The target was a transposase helix-turn-helix domain-containing protein.

Target sequence: MRSIPEQRIAEFQEQDYQLYFGISKLEFDRMLKALHEAYRQEHKRKTRFTKISMMDILILTLIYRYEYRTMESIAKEYEVSLDTIADNIHWVERTLLNADILQTSVTCVYKTN

Starting antibody Fv, with the heavy and light chains each numbered sequentially: VH: QVQLQESGPGLVKPSETLSLTCTVSGFSSGPNLSHWVRQAPGKGLEWLGVINSRGAASYNTPFTSRLTISVDTSKNQFSLKLSSVTAADTAVYYCARRDGNGNYHWGQGTLVTVSS VL: EIVLTQSPDFQSVTPKEKVTITCRASQSVLKSLHWYQQKPDQSPKLLIKHADELESGIPSRFSGSGSGTDFTLTINSLEAEDAATYYCQQSLLMSLTFGQGTKLEIK

Here is the predicted structure of the unmutated complex.
């Protein structure tokens, strides 16, 4: 079963990725691949089984950065603790920055325009 | 305090283009999603589309061929153009914008009547 | 696409009675479900946000409950001023979706 965030993007066209995430679908897919690879490197054969999938936390990170949503609002909406949201979002940001995919921590705005 | 105000002609002739502008004040900086919603007399609320501060937009499926939403960040405005209107497009048109807490702020609405 | 289905479409009610309105989503919206009241010639007014949080300034006779796909708006002791149309609305990730509305009238 796909999670709620995954179900929402299942029908996305290219314009929707730009509208809601400020990036292309290709960039989204590359980010997701980088996160999976980084997680495997850090946890060495551990199974990914947290409450928030890698795709979900990427979606939530992009909402946080692009829609200017507060972490509290996201945590409430997705019924996850604020600490969990913050830890996962910060991990995504560090990981994408280290993989040279995220250009600056200031904004992501230049990736779509 | 957040305020949204719709403006534009209240009467539009059939086959012409309906054009509305929403002026926004009281929002903090940052990209926010801006929506158009309408309500035909005696009917429910119908979402038309959304635009971000960079001009990327998405439209409700029945309107994809007739609807254009645009944004003017220098004036803190976003606009709607609906082409080839008929009497079925008579409605109260609302603009709305989501703040950083996920709360939506609505304009007061403006009635647009399509009639000769 | 998420469809929100409200029940009932219309209800004629006696003052002081308890009124229950339901909203069912075609797929889970978690707690991203909001309730609005709309009186004639007015814009929608937010009553309940995130399924169960009462908006500031709204009388305590209004309450909301639910999560996932099944949501309820309750008016515990109906007052004459509560005659209005009520809408549920979801705001998860994508477009805004509204229920078809529930009209309450006073007997």
């Amino acid at each position: 079963m796909r999670s709620i965030p995954e179900q929402r993007i299942a029908e996305f066209q290219e314009q929707d990725y730009q509208l809601y995430f400020g990036i292309s679908k290709l960039e989204f897919d590359r980010m997701l691949k980088a996160l999976h690879e980084a997680y495997r490197q850090e946890h060495k054969r551990k199974t990914r089984f947290t409450k928030i999938s890698m795709m979900d936390i990427l979606i939530l990170t992009l909402i946080y950065r692009y829609e200017y949503r507060t972490m509290e609002s996201i945590a409430k909406e997705y019924e996850v603790s604020l600490d969990t949201i913050a830890d996962n979002i910060h991990w995504v940001e560090r990981t994408l920055l280290n993989a040279d995919i995220l250009q600056t921590s200031v904004t992501c705005v230049y990736k779509t325009n | 305090q957040v305020q949204l105000q719709e403006s534009g002609p209240g009467l539009v002739k059939p086959s012409e283009t309906l054009s509305l502008t929403c002026t926004v004040s009281g929002f903090s900086s940052g990209p926010n999603l801006s929506h158009w919603v309408r309500q035909a007399p005696g009917k429910g609320l119908e979402w038309l589309g959304v635009i971000n501060s960079r001009g990327a937009a998405s439209y409700n499926t029945p309107f994809t061929s007739r609807l254009t939403i645009s944004v003017d960040t220098s004036k803190n405005q976003f606009s709607l153009k609906l082409s080839s209107v008929t009497a079925a497009d008579t409605a109260v048109y609302y603009c709305a914008r989501r703040d950083g807490n996920g709360n939506y702020h609505w304009g007061q609405g403006t009635l647009v009547t399509v009639s000769s | 696409e998420i469809v929100l289905t409200q029940s009932p479409d219309f209800q004629s009610v006696t003052p002081k009675e308890k009124v229950t309105i339901t909203c069912r989503a075609s797929q889970s919206v978690l707690k991203s479900l909001h309730w609005y009241q709309q009186k004639p010639d007015q814009s929608p007014k937010l009553l309940i946000k995130h399924a169960d949080e009462l908006e500031s300034g709204i009388p305590s006779r209004f309450s909301g409950s639910g999560s996932g796909t099944d949501f309820t708006l309750t008016i515990n002791s109906l007052e004459a001023e509560d005659a209005a149309t009520y809408y549920c609305q979801q705001s998860l990730l994508m477009s805004l979706t509204f229920g078809q509305g529930t009209k309450l009238e006073i007997k």

All structures and effects on binding were computed, not measured.

The heavy A56L+S58T mutant was set against the starting design, and its predicted binding was inferior. In CDR-H2, heavy A56 had rested against target Q18 and L19, and heavy S58 had hydrogen-bonded to target D16. The mutant could not be placed reliably on the target. Larger side chains may have crowded this helix, although neither substitution was tested alone.

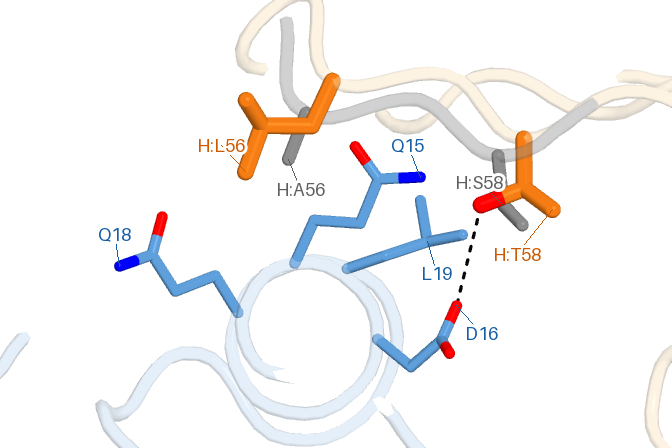
Heavy A56L+S58T beside target D16, Q18 and L19, with old side chains in gray, new ones in orange and target residues in blue. Each close-up shows one of several predicted models, with close polar atoms joined by dashes; the discussion ignores those that don't recur across predictions.

Heavy N52V+R54H, when placed in the starting design, shifted predicted binding sharply for the worse. Heavy N52 had hydrogen-bonded to target Y66 and the backbone of target L19, while heavy R54 had lain against the same tyrosine. No dependable model of the complex emerged. A valine side chain cannot form hydrogen bonds, which offered a plausible cause, but the histidine may also have contributed.

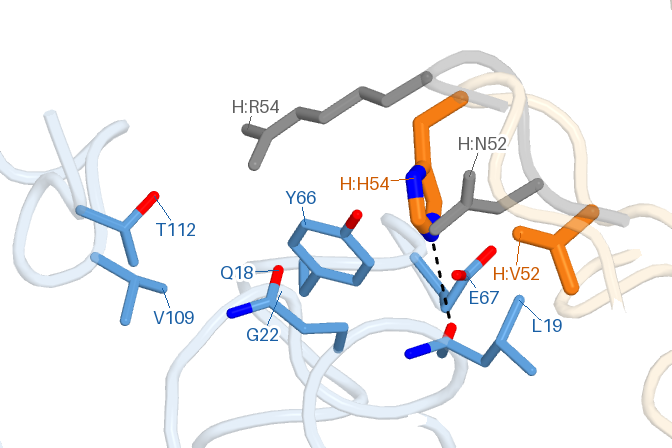
Heavy N52V+R54H near target L19, Y66 and E67.

Per the model, light M94Y probably did not alter affinity. The methionine, in CDR-L3, had only grazed target R8 and Y20. Tyrosine fitted against target Y20, I63 and E67 and hydrogen-bonded to the glutamate. These added contacts brought no evident benefit, and the starting design was retained.

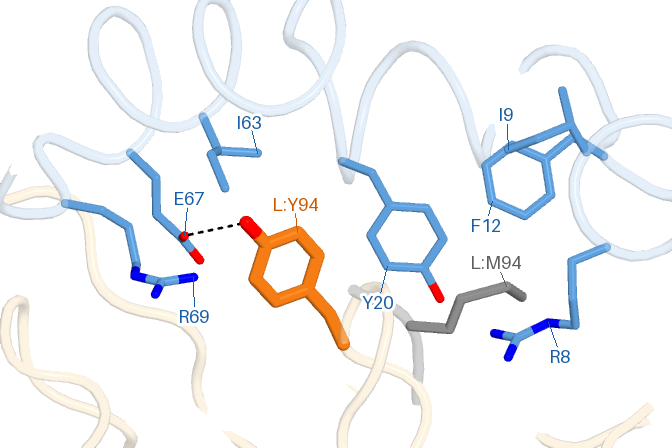
Light M94Y among target R8, Y20, I63 and E67.

After heavy V50Y + light L93V, predicted binding was greatly reduced. Heavy V50 had made a nonpolar contact with target L19, and light L93 had leaned on target R8. The mutant's position was too uncertain to assign new contacts. The bulky tyrosine may not have fitted, or the shorter valine may have lost its reach.

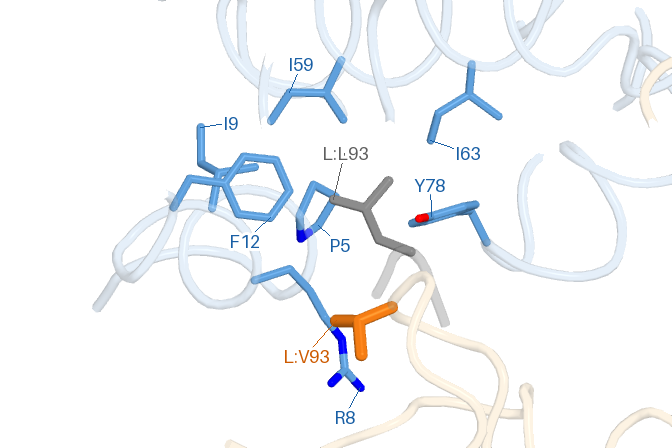
Light L93V, laid onto the earlier design's pose, near target P5, R8, I9 and F12.

The binder bearing light E53N+M94F was predicted to hold the target about as well as the starting design, and was not kept. Light N53 gave up the glutamate's salt bridge to target K76, while light F94 settled among the hydrophobic target residues F12, Y20, F21 and I63. A loss and a gain may have cancelled, or both may have mattered little.

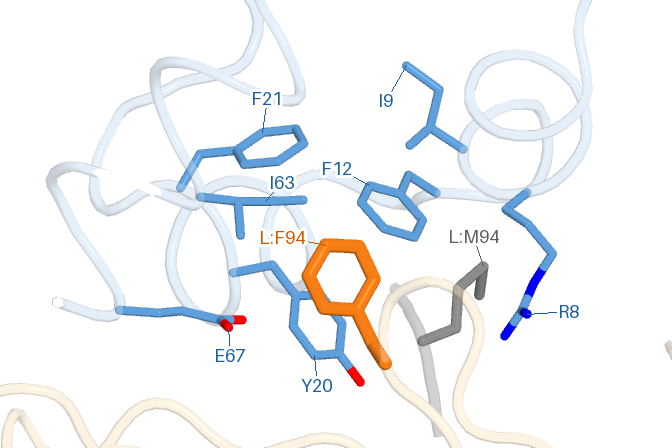
Light M94F with target F12, Y20, F21 and I63.

With heavy A56T + light M94Y, computed binding stayed put. Heavy T56 preserved the alanine's contacts with target Q18 and L19 and also reached target Q15, while light Y94 lay against target L19 and Y20. Threonine thus seemed tolerated beside this helix, but an aromatic ring at light 94 again showed no advantage. Neither substitution was carried forward.

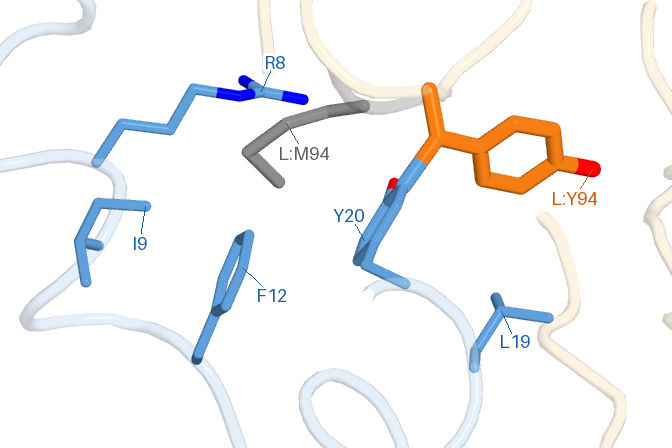
Light M94Y with target F12, L19 and Y20.

Compared with the starting design, the heavy P31N+N32Y mutant proved superior in predicted binding. In CDR-H1, heavy P31 had rested on target Y68, whereas asparagine contacted target Y66 and hydrogen-bonded to it. Heavy N32 had lacked a steady partner, and tyrosine only brushed target E67. Replacing proline may have helped by relaxing the backbone and supplying a polar group, though the two effects were not separated. This mutant became the best design so far.

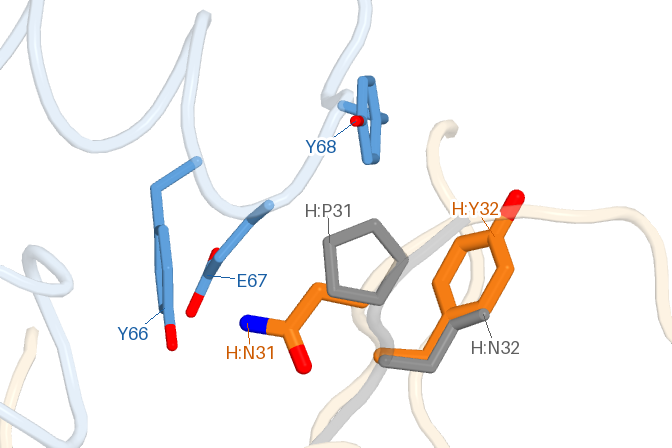
Heavy P31N+N32Y beside target Y66, E67 and Y68.

Introducing heavy Y32A + light L93Q into the best design so far shifted modelled binding unfavorably. Light L93 had contacted target P5 and R8 and made a backbone hydrogen bond to target Y20. Neither new residue kept a steady contact, and the hydrogen bonds from heavy N31 and N52 to target Y66 also vanished. Polar glutamine may have been a poor replacement for leucine, but removing the tyrosine ring could also have unsettled CDR-H1.

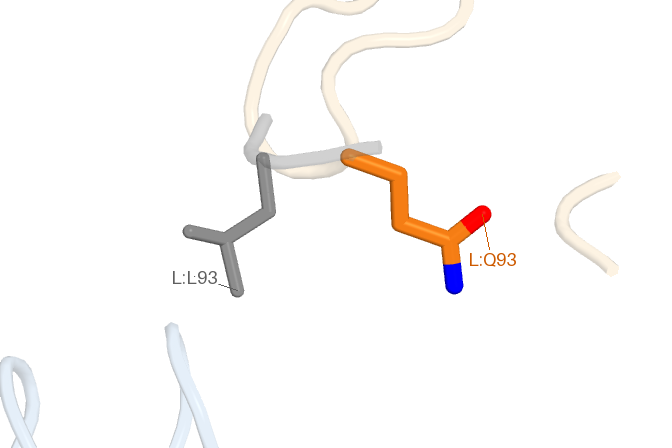
Light L93Q, with the old binder laid onto the new pose and no target residue close enough to draw.

According to the model, light M94G probably boosted affinity. In the best design so far, the methionine had contacted target R8 and F12 and made a backbone hydrogen bond to target Y20. Glycine scarcely reached that tyrosine, but neighboring light L93 gained contacts with target I4 and F12. Less bulk or greater backbone freedom may have let the loop seat its leucine better. The substitution was carried forward.

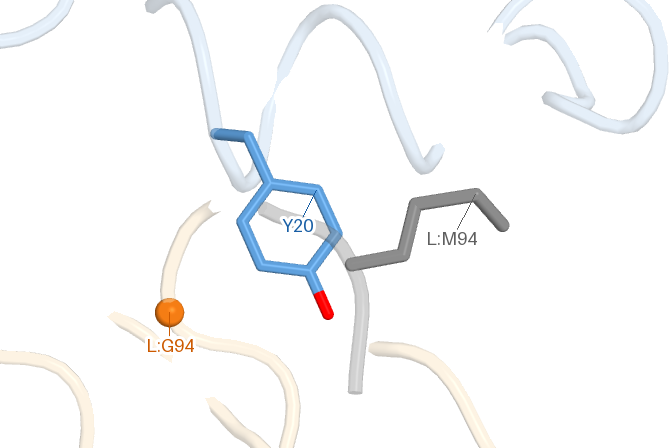
Light M94G near target Y20, with the old binder laid onto the new pose.

Following heavy I51L+S58Y, binding was predicted to be reduced relative to the best design so far. Heavy 51 only skimmed target L19 with either side chain. Tyrosine at heavy 58 lost the serine's hydrogen bond to target D16 and made only glancing contacts, suggesting that a short hydroxyl side chain better suited this aspartate.

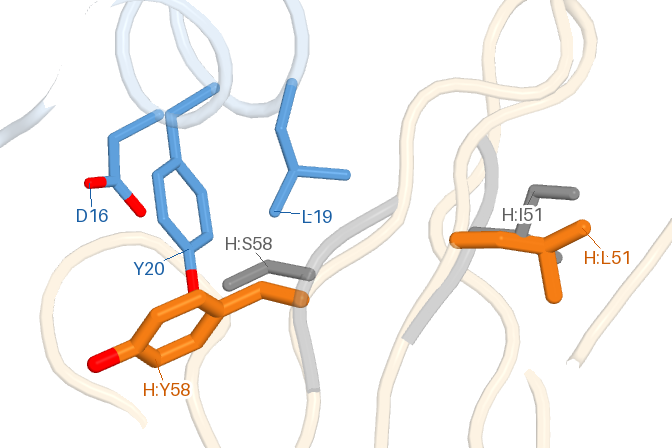
Heavy I51L+S58Y beside target D16, L19 and Y20.

The binder carrying heavy G100R + light L30Y was expected to bind about as well as the best design so far. Heavy R100 exchanged the glycine's backbone hydrogen bond with target T70 for one with target R69, and touched target Y68. Light Y30 kept the leucine's contact with target Y78 but traded target E77 for I4 and P5. The interface was rearranged without clear gain, and the pair was dropped.

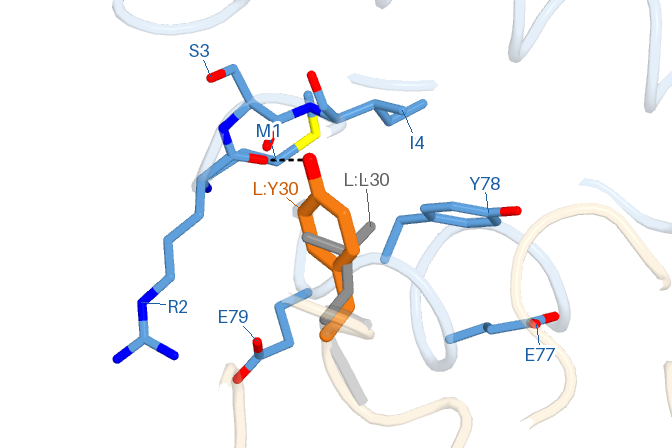
Light L30Y near target I4, E77 and Y78.

For heavy S58G + light G94L, predicted binding went down steeply. Heavy G58 could not supply the hydroxyl that had bonded to target D16. Light L94 contacted target F12 and Y20, but light E1 and I2 lost their hold on target E11 and R8, respectively. Both removing the serine and restoring bulk at light 94 were plausible causes, and their shares remained unknown.

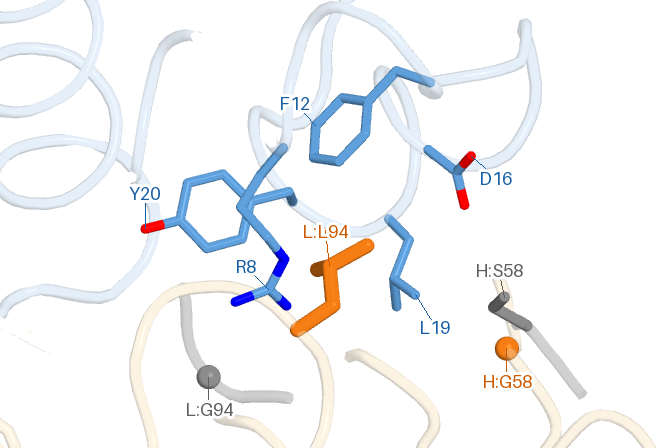
Heavy S58G + light G94L with target F12, D16, L19 and Y20.

The heavy S53T + light E55L mutant was set against the best design so far, and its computed binding was superior. Neither position touched the target steadily before or after, so direct contacts did not explain the result. Elsewhere, heavy N31 gained a backbone-to-backbone hydrogen bond with target Y68, heavy Y32 met the same residue, and heavy L33 and V50 lost contact with target L19. An indirect adjustment of the loops was possible. Both substitutions were kept.

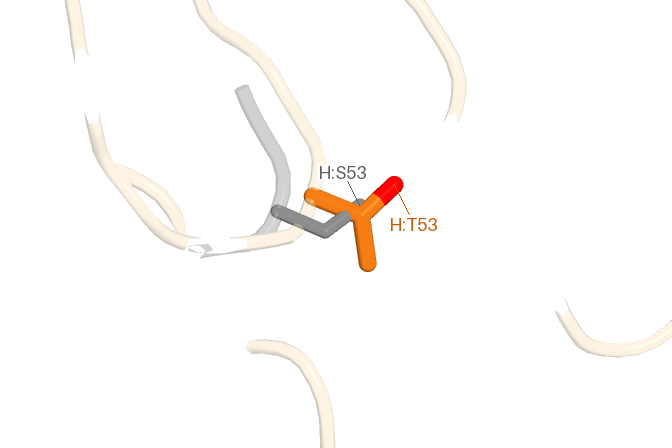
Heavy S53T, with no target residue close enough to draw.

Heavy R54Y+R98E, when placed in this new best design, moved predicted binding in an unfavorable direction. Heavy 54 contacted target Y66 as either residue. In CDR-H3, heavy R98 had formed a salt bridge with target E67 despite lying near the like charge of target R69. Glutamate paired with that arginine instead and hydrogen-bonded to target Y68, while heavy N31 and Y32 lost their interactions with that tyrosine. Relieving the repulsion apparently did not repay what the pair of substitutions cost.

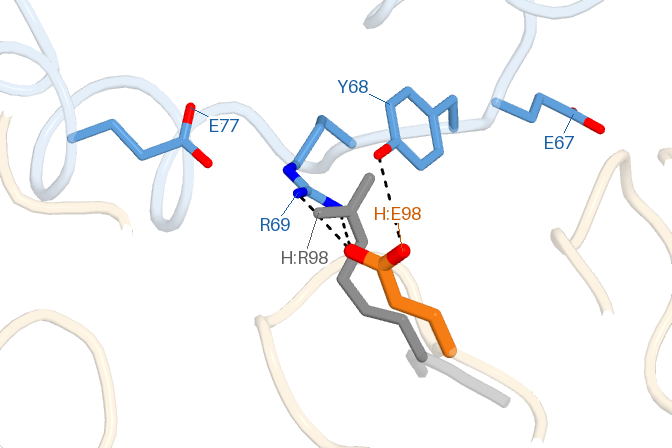
Heavy R98E among target E67, Y68 and R69.

Per the model, light S91T probably lowered affinity relative to the best design so far. Serine had made marginal contact with target E77, and threonine had no steady partner. Heavy N31 lost its backbone bond to target Y68, and heavy N101 and light H50 lost their interactions with target S73. The branched side chain may have disturbed the seating of nearby loops.

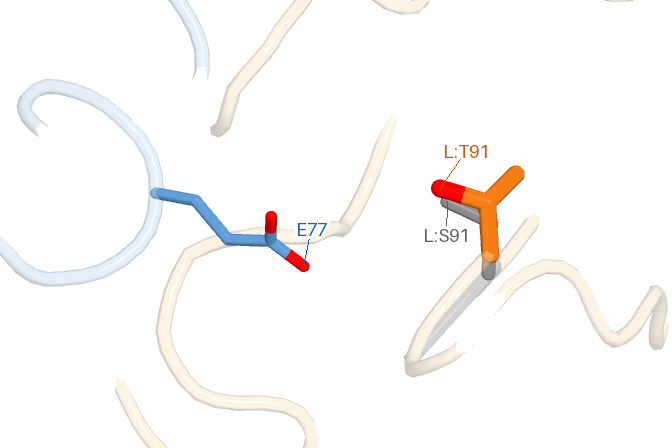
Light S91T near target E77.

The best design overall carried heavy P31N+N32Y+S53T and light E55L+M94G. Its predicted binding was far better than that of the start, and its interface was modelled with confidence.

Final sequence: VH: QVQLQESGPGLVKPSETLSLTCTVSGFSSGNYLSHWVRQAPGKGLEWLGVINTRGAASYNTPFTSRLTISVDTSKNQFSLKLSSVTAADTAVYYCARRDGNGNYHWGQGTLVTVSS VL: EIVLTQSPDFQSVTPKEKVTITCRASQSVLKSLHWYQQKPDQSPKLLIKHADELLSGIPSRFSGSGSGTDFTLTINSLEAEDAATYYCQQSLLGSLTFGQGTKLEIK

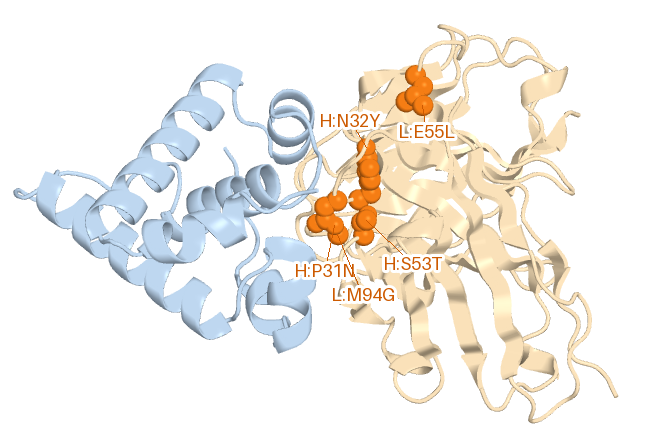
The whole final complex, with the target in pale blue, the binder in pale orange and side chains that differ from the start as orange spheres.

For this target, the predictions favored compact side chains against the helix bearing target D16 and L19: asparagine at heavy 52 and serine at heavy 58 for hydrogen bonds, with alanine or perhaps threonine at heavy 56. Along target Y66 to T70, they favored asparagine and tyrosine together at heavy 31 and 32, and arginine at heavy 98 to pair with target E67. In the light chain, they favored leucine at 93 against target R8, I9 and F12, with glycine at 94 and serine at 91. Heavy T53 and light L55 were preferred as a pair despite making no steady contact.

The predictions argued against threonine at light 91 and, with less certainty because the changes came in pairs, against bulk at heavy 50, 56 or 58, loss of the polar groups at heavy 52 or 58, charge reversal at heavy 98, and a shorter or polar residue at light 93. Aromatic rings at light 94 added contacts without improving predicted affinity.